# Interface edits in a minibinder against a DUF3757 domain-containing protein

The target was a DUF3757 domain-containing protein from Pseudomonadaceae.

Target sequence: MNKGCFLRIGLLFAVFWSQGAAAYELQCPTYVDVESPGVVSAPEGWVAKSRRNKLRVEGLGLVLGPPEELADLKLEPFLLDGKERDGWRELNGLIDNELGLWLVCRYSGDYVVLTKKLDRPVQACWIEEDVRTGPRPYTLYCKPAESPDDTGTGQ

Starting binder sequence: MKLKDYKLEPNKRIFLSSKDEKKLYKLAKKLMPNPDRFSPKAIVKVLKAKFKDATPEQEKILEEILEILQKA

A model of the two together, with the target as the first chain:
């Protein structure tokens, strides 16, 4: 048997560590609690009522910040590491523009959302083919940026 | 008015006809890499940030983009 099993295991761990950080994942909360929204003014003779106090996530997207401007990035198919993904490619260049990249989780179209700024540079992000089902619904997966030169100087 | 002075309305997207959207992306491709990654509003944000001091040739393209936006 090979006497170098410990060294080969050690080399595999070193290769694993040198491949960089783990994949970046953000999952939208499945539910949000809301106060019953009030109508600012009801038409004469009408009484507003609202009973919904919990909303389920129904959408996920990326926006170029600030998120209230609704500057969406387009969800499109692309190849990542030889596999077709649905998501967002070539994201590194956005770091240069002050704008920031934000996950948006939608609970009633654009009227009830949660937003979270990505806290590290990424080169691509994707979602699972069926984002609504499975063990990790409405989860954003991102490949971290390796260096600033990955954005467009990959000569 | 120049594109750098065009104000983006909060809480609204830019909605364009299919024809105008295609024209926007053709024009944007002359100024930035792979504009198809972006919605029309995201394109405008990137162009405003990148072209504060555009050349005359770039400014002509930005003017055509502004004309599309003012129709929306």

All structures and binding changes reported here came from a computational model's assessment of predicted interfaces, and none was measured.

## 1. Mutant N11Y

The binder loop edit N11Y ranked better than the starting design. Asn11 had formed a main-chain hydrogen bond with target Glu68, and Tyr11 kept it while also packing against that residue. Binder Lys45 gained contact with target Ala71. The larger aromatic side chain probably helped by covering more surface around an existing bond. This mutant became the template for further edits.

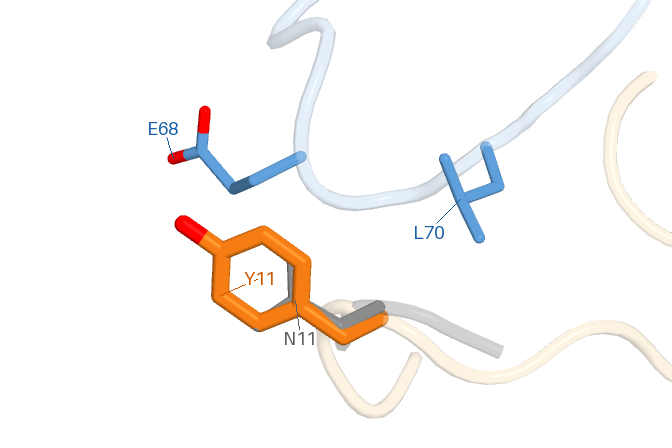
N11Y near target Glu68 and Leu70, with the old side chain in gray, the new one in orange and target residues in blue. Dashes in these pictures mark polar contacts in a single prediction; a bond that most other predictions lack is treated as absent in the text.

## 2. Mutant A42L

A42L, in binder helix 2, was predicted to be severely damaging. Ala42 had rested against target Ala71, whereas the leucine mutant could not be placed reliably on the target. The helix may approach too closely here to admit a bulky side chain.

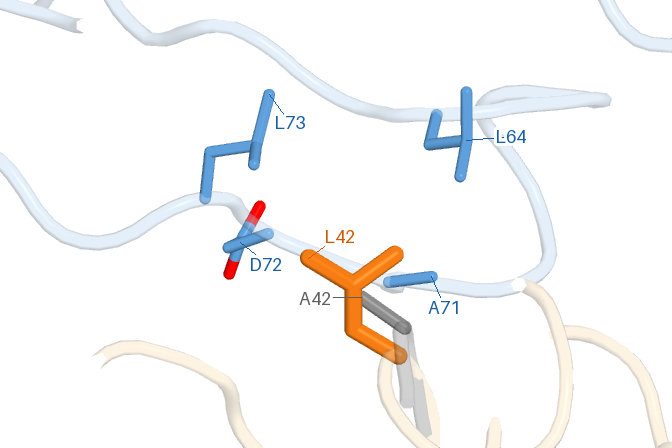
A42L with target Leu64, Ala71, Asp72 and Leu73.

## 3. Mutant R13K/R37M

Together, the loop edits R13K and R37M underperformed the template in silico. Binder Lys13 retained the packing against target Leu70 and the salt bridge to Asp72, but lost the bridge to Asp110. Binder Met37 kept the main-chain bond to target Lys74 and lay against Glu76, Trp88 and Arg89, giving up arginine's contacts with Glu90. Either loss of polar contact could have been responsible.

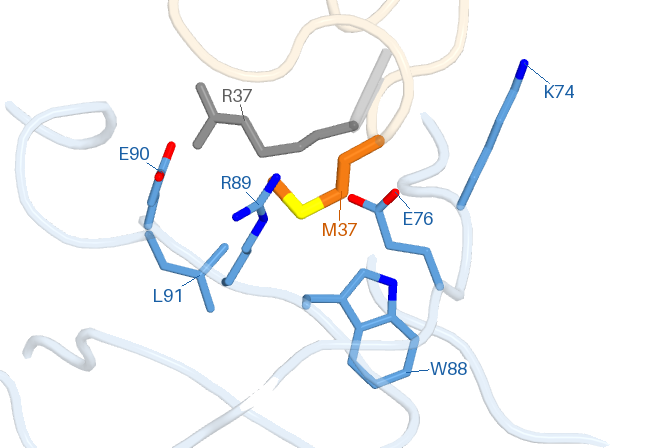
R37M with target Lys74, Glu76, Trp88, Arg89 and Glu90.

## 4. Mutant F38N

The predicted effect of F38N was strongly negative. From its binder loop, Phe38 had packed against target Leu73 and Leu94, while Asn38 only grazed the surface. Neighboring Arg37 also shifted its contacts from target Glu90 to Glu76. A small polar amide was probably a poor substitute for a ring covering hydrophobic side chains.

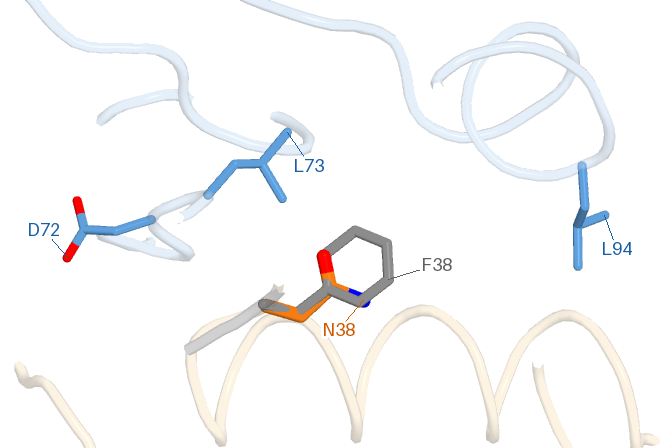
F38N beside target Asp72, Leu73 and Leu94.

## 5. Mutant Y11N/Y25R

Combining the reversion Y11N with Y25R in helix 1 ranked far worse than the template. Binder Asn11 lost the packing on target Glu68, undoing the earlier gain. Binder Tyr25 had hydrogen-bonded to target Lys74, and Arg25 instead brought a positive charge near that lysine. Repulsion may have added to the cost, although Y25R was not tested alone.

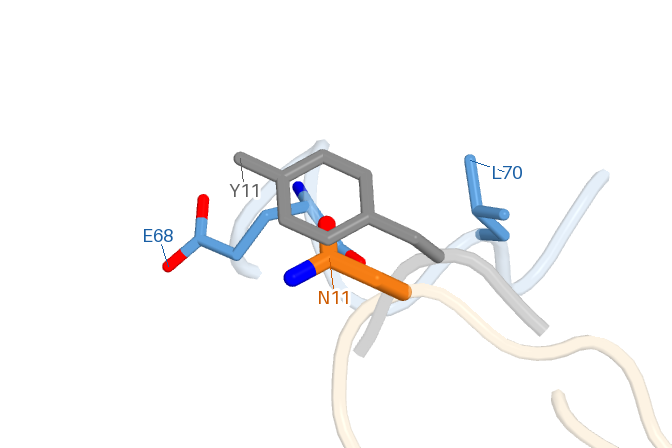
Y11N beside target Glu68 and Leu70.

## 6. Mutant R37E

The charge reversal R37E was computed to be unfavorable. Binder Glu37 preserved the main-chain bond to target Lys74, touched Trp88 and bonded to the Arg89 backbone, but lacked arginine's packing and hydrogen bond with Glu90. Binder Asn34 likewise switched from target Glu90 to Arg89. The new contacts apparently did not compensate for leaving Glu90.

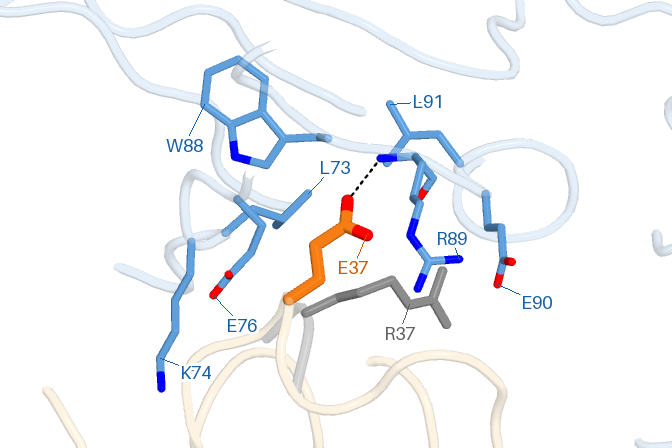
R37E among target Lys74, Glu76, Trp88, Arg89 and Glu90.

## 7. Mutant Y25P/A42K

Y25P with A42K underperformed by a wide margin in silico. No dependable binding arrangement emerged, so the fate of the original contacts, binder Tyr25 with target Lys74 and binder Ala42 with target Ala71, could not be followed. Proline may have distorted helix 1, and lysine may have crowded the face of helix 2, but their effects were not separated.

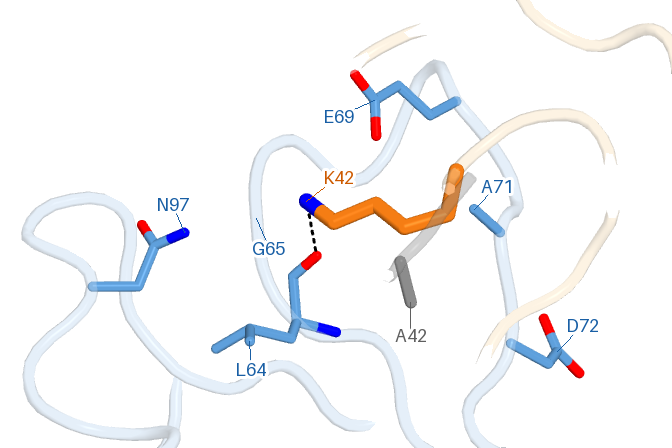
A42K with target Leu64, Glu69, Ala71 and Asp72.

## 8. Mutant R37H

R37H ranked far below the template. Binder His37 maintained the main-chain bond to target Lys74, contacted Glu76 and hydrogen-bonded to Arg89. Like methionine and glutamate, it lacked the bond to the target Glu90 backbone, and binder Lys45 also lost its bond to target Gly65. These contacts did not clearly explain why histidine cost more than glutamate.

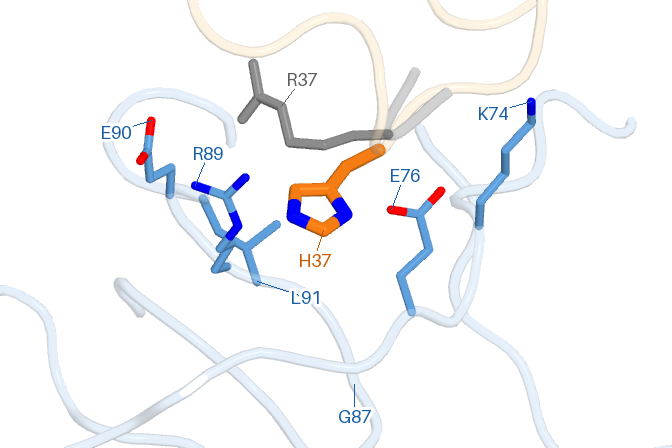
R37H near target Lys74, Glu76, Arg89 and Glu90.

## 9. Mutant K12Y

The loop edit K12Y was computed to be highly unfavorable. Binder Lys12 had made only marginal contact with target Glu69 and Leu70, yet the mutant's placement on the target became uncertain. Direct contacts did not account for this, though an altered loop conformation was one possibility.

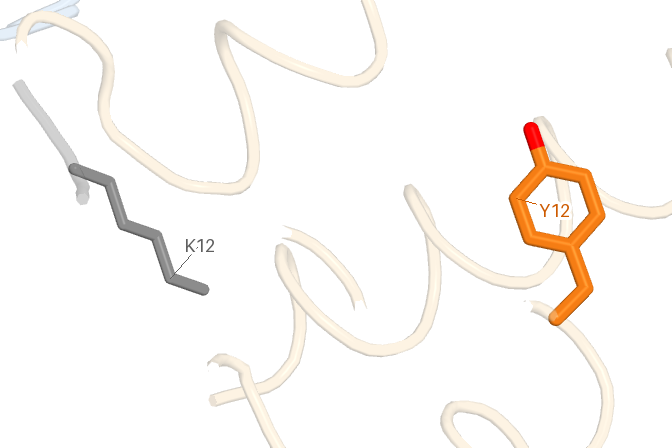
K12Y superimposed on the template's pose, with no target residue near enough to be drawn.

## 10. Mutant R13N

R13N had a negative predicted effect. Binder Arg13 had lain against target Leu70 and formed salt bridges with Asp72 and Asp110, while the shorter, neutral Asn13 merely brushed Leu70. Reaching the aspartates appeared to be worth more than relieving any repulsion from nearby target Arg106.

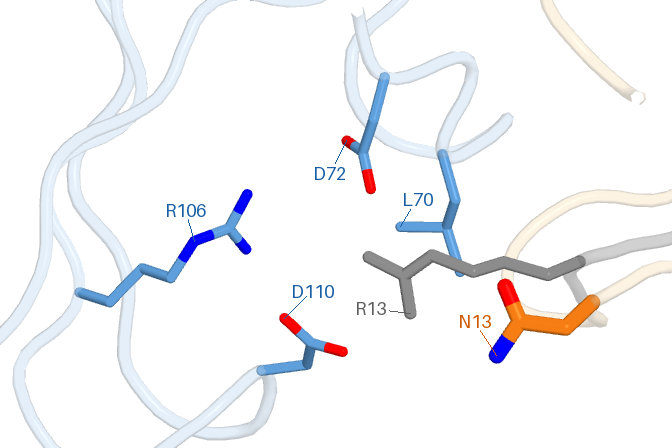
R13N with target Leu70, Asp72, Arg106 and Asp110.

## 11. Mutant Y11N/R13Y

The mutant carrying Y11N and R13Y ranked worse than the template. Binder Tyr13 still contacted target Leu70, but made hydrogen bonds to Asp72 and Asp110 in place of salt bridges. Binder Asn11 again lost the packing against target Glu68. Because the reversion alone was expected to carry a cost, the contribution of R13Y remained unclear.

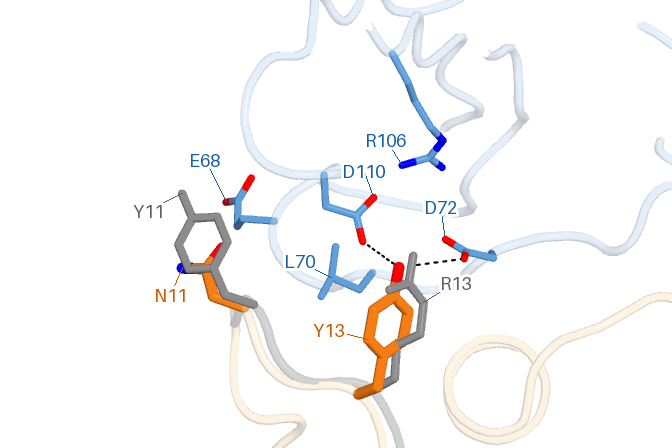
R13Y and Y11N with target Glu68, Leu70, Asp72, Arg106 and Asp110.

## 12. Mutant R13Y/F38T

Pairing R13Y with F38T was predicted to be very damaging. Binder Tyr13 hydrogen-bonded to target Asp72 but not Asp110. Binder Thr38 still touched target Leu73 and Leu94, although threonine offers much less nonpolar surface than phenylalanine. On either side, binder Arg37 lost target Glu90 and binder Ser39 lost its main-chain pairing with target Asp72. The loop may have been seated less well, but neither edit could be singled out.

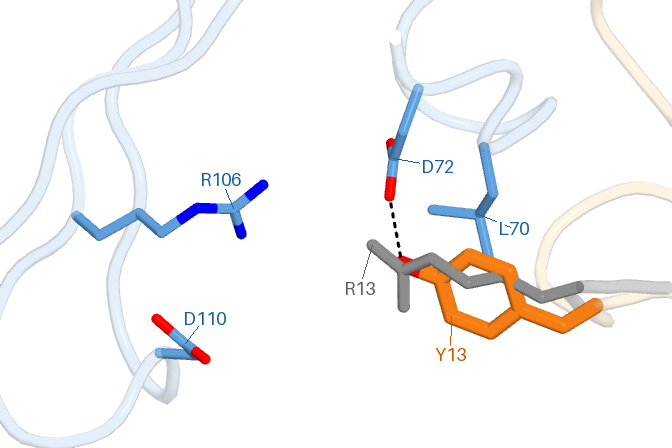
R13Y near target Leu70, Asp72, Arg106 and Asp110.

## 13. Mutant N34E/V46I

N34E in the loop and V46I in helix 2 jointly outperformed the template in silico. Binder Glu34 traded a hydrogen bond to target Glu90 for a salt bridge to Arg89, despite remaining near the negative charge of Glu90. Binder Arg37 now formed a salt bridge with that glutamate. Binder Ile46, one carbon larger than valine, packed against target Leu64, which Val46 had scarcely reached. Charge pairing, hydrophobic filling or both could have produced the gain, and both edits entered the template.

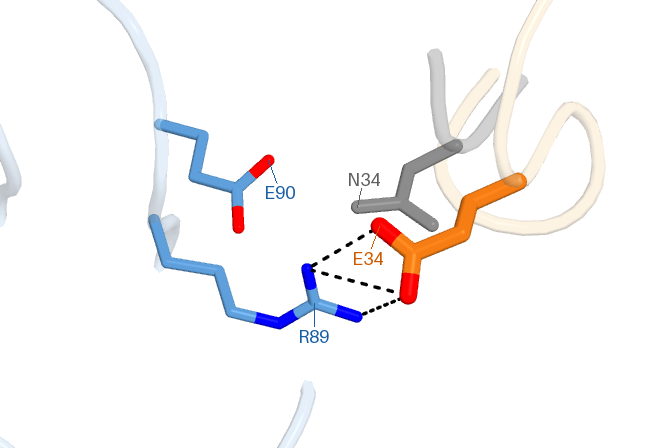
N34E beside target Arg89 and Glu90.

## 14. Mutant R37W/K45V

For R37W combined with K45V, the predicted effect was sharply negative. Binder Trp37 lay against target Arg89 and Glu90 without arginine's hydrogen bonds to them or its salt bridge. In helix 2, binder Lys45 had contacted target Leu64 and Ala71, bonded to the Gly65 backbone and paired with Glu69, whereas Val45 touched only target Leu99. Both edits removed a long, positive side chain from an acidic partner, and either could have dominated.

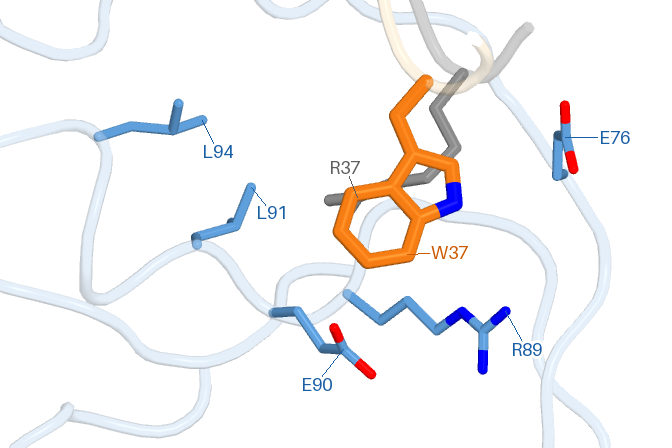
R37W with target Glu76, Arg89, Glu90 and Leu94.

## 15. Mutant R37Q

R37Q underperformed the template in silico. Binder Gln37 bonded to the backbones of target Lys74 and Arg89 and touched Trp88, but made neither the salt bridge nor the hydrogen bond to Glu90. Farther away, binder Leu8, Pro10 and Lys45 lost contacts with target Glu69, Glu68 and Gly65, respectively. Polarity without arginine's charge and reach seemed insufficient.

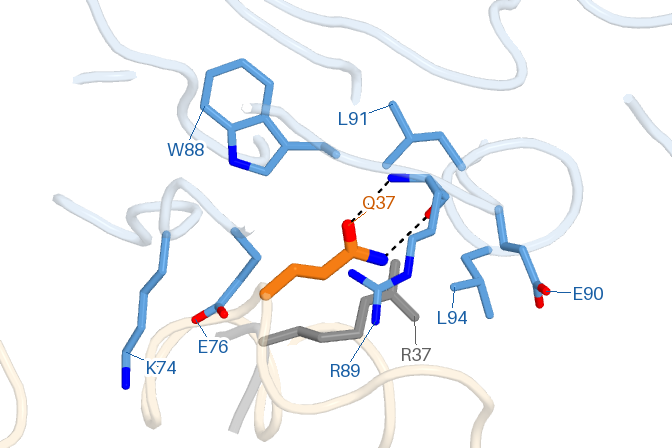
R37Q among target Lys74, Glu76, Trp88, Arg89 and Glu90.

## 16. Mutant K50Q

K50Q, in helix 2, was predicted to be tolerated, ranking about level with the template. Neither lysine nor glutamine made a persistent target contact, which probably explained the indifference to charge. The edit was not carried forward.

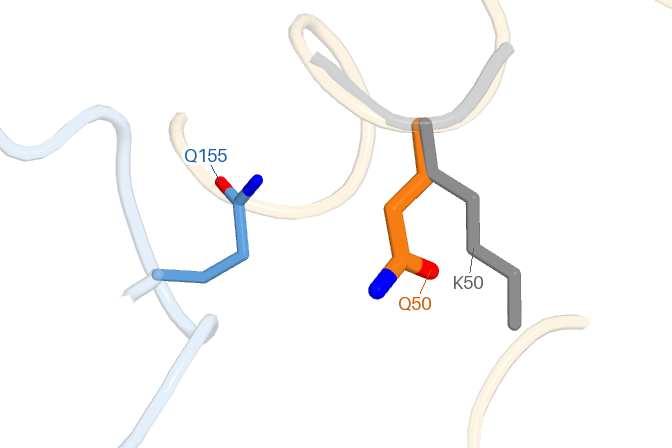
K50Q with target Gln155.

## 17. Mutant K41A

The helix 2 edit K41A was computed to be favorable. Binder Lys41 had contacted target Glu69, Leu70 and Ala71 and bonded to the Glu69 backbone. Ala41 kept only the contact with target Ala71, while binder Lys45 gained packing against target Ile95. The contacts alone did not readily explain the gain, although a methyl group may fit here without the cost of immobilizing a flexible lysine, and alanine generally favors helices. The edit joined the template.

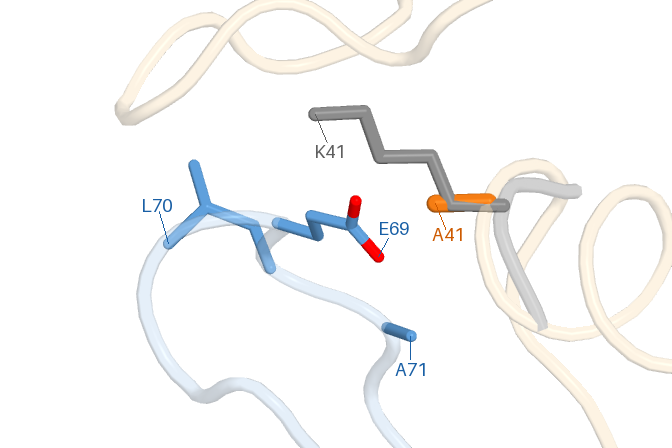
K41A beside target Glu69, Leu70 and Ala71.

## 18. Mutant R37D

R37D ranked much worse than the updated template, in which binder Arg37 formed salt bridges with target Glu76 and Glu90. Asp37 kept the main-chain bond to target Lys74 and paired with Arg89, but lost those bridges and the bonds to the Arg89 and Glu90 backbones. It also set a negative charge near target Glu76. Short reach and repulsion probably outweighed the new pairing, and the template was retained.

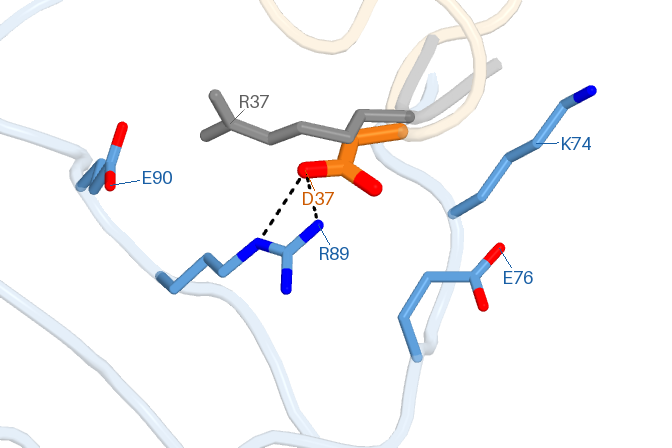
R37D with target Lys74, Glu76, Arg89 and Glu90.

## Final design

The best design was mutant 17, carrying N11Y, N34E, K41A and V46I. It ranked far better than the start, and its interface was predicted with confidence.

Final binder sequence: MKLKDYKLEPYKRIFLSSKDEKKLYKLAKKLMPEPDRFSPAAIVKILKAKFKDATPEQEKILEEILEILQKA

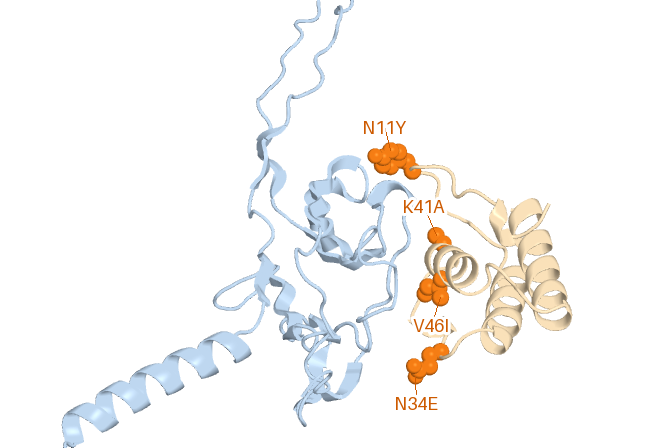
The final complex, with the target in pale blue, the binder in pale orange and side chains that differ from the start as orange spheres.

## What the predictions favored

The predictions favored long, positive side chains facing the target's acidic loop residues. Binder Arg13 paired with target Asp72 and Asp110, and binder Arg37 with target Glu76 and Glu90. Every mutant replacing either arginine ranked worse, even though position 37 always kept its main-chain bond to target Lys74. Binder Lys45 played a similar role at target Glu69, but was never edited alone.

Nonpolar packing complemented these charges, with binder Phe38 over target Leu73 and Leu94 and binder Tyr11 against target Glu68. Binder Ile46 at target Leu64 and binder Glu34 at target Arg89 were favored as a pair. Where helix 2 faced target Ala71, alanine was preferred at binder positions 41 and 42.

The changes to avoid, according to the predictions, were bulk at binder position 42, a small polar residue at 38, loss of arginine at 13 or 37, and tyrosine at 12. Replacing binder Tyr25, which hydrogen-bonded to target Lys74, also appeared risky, although that evidence came only from combined edits.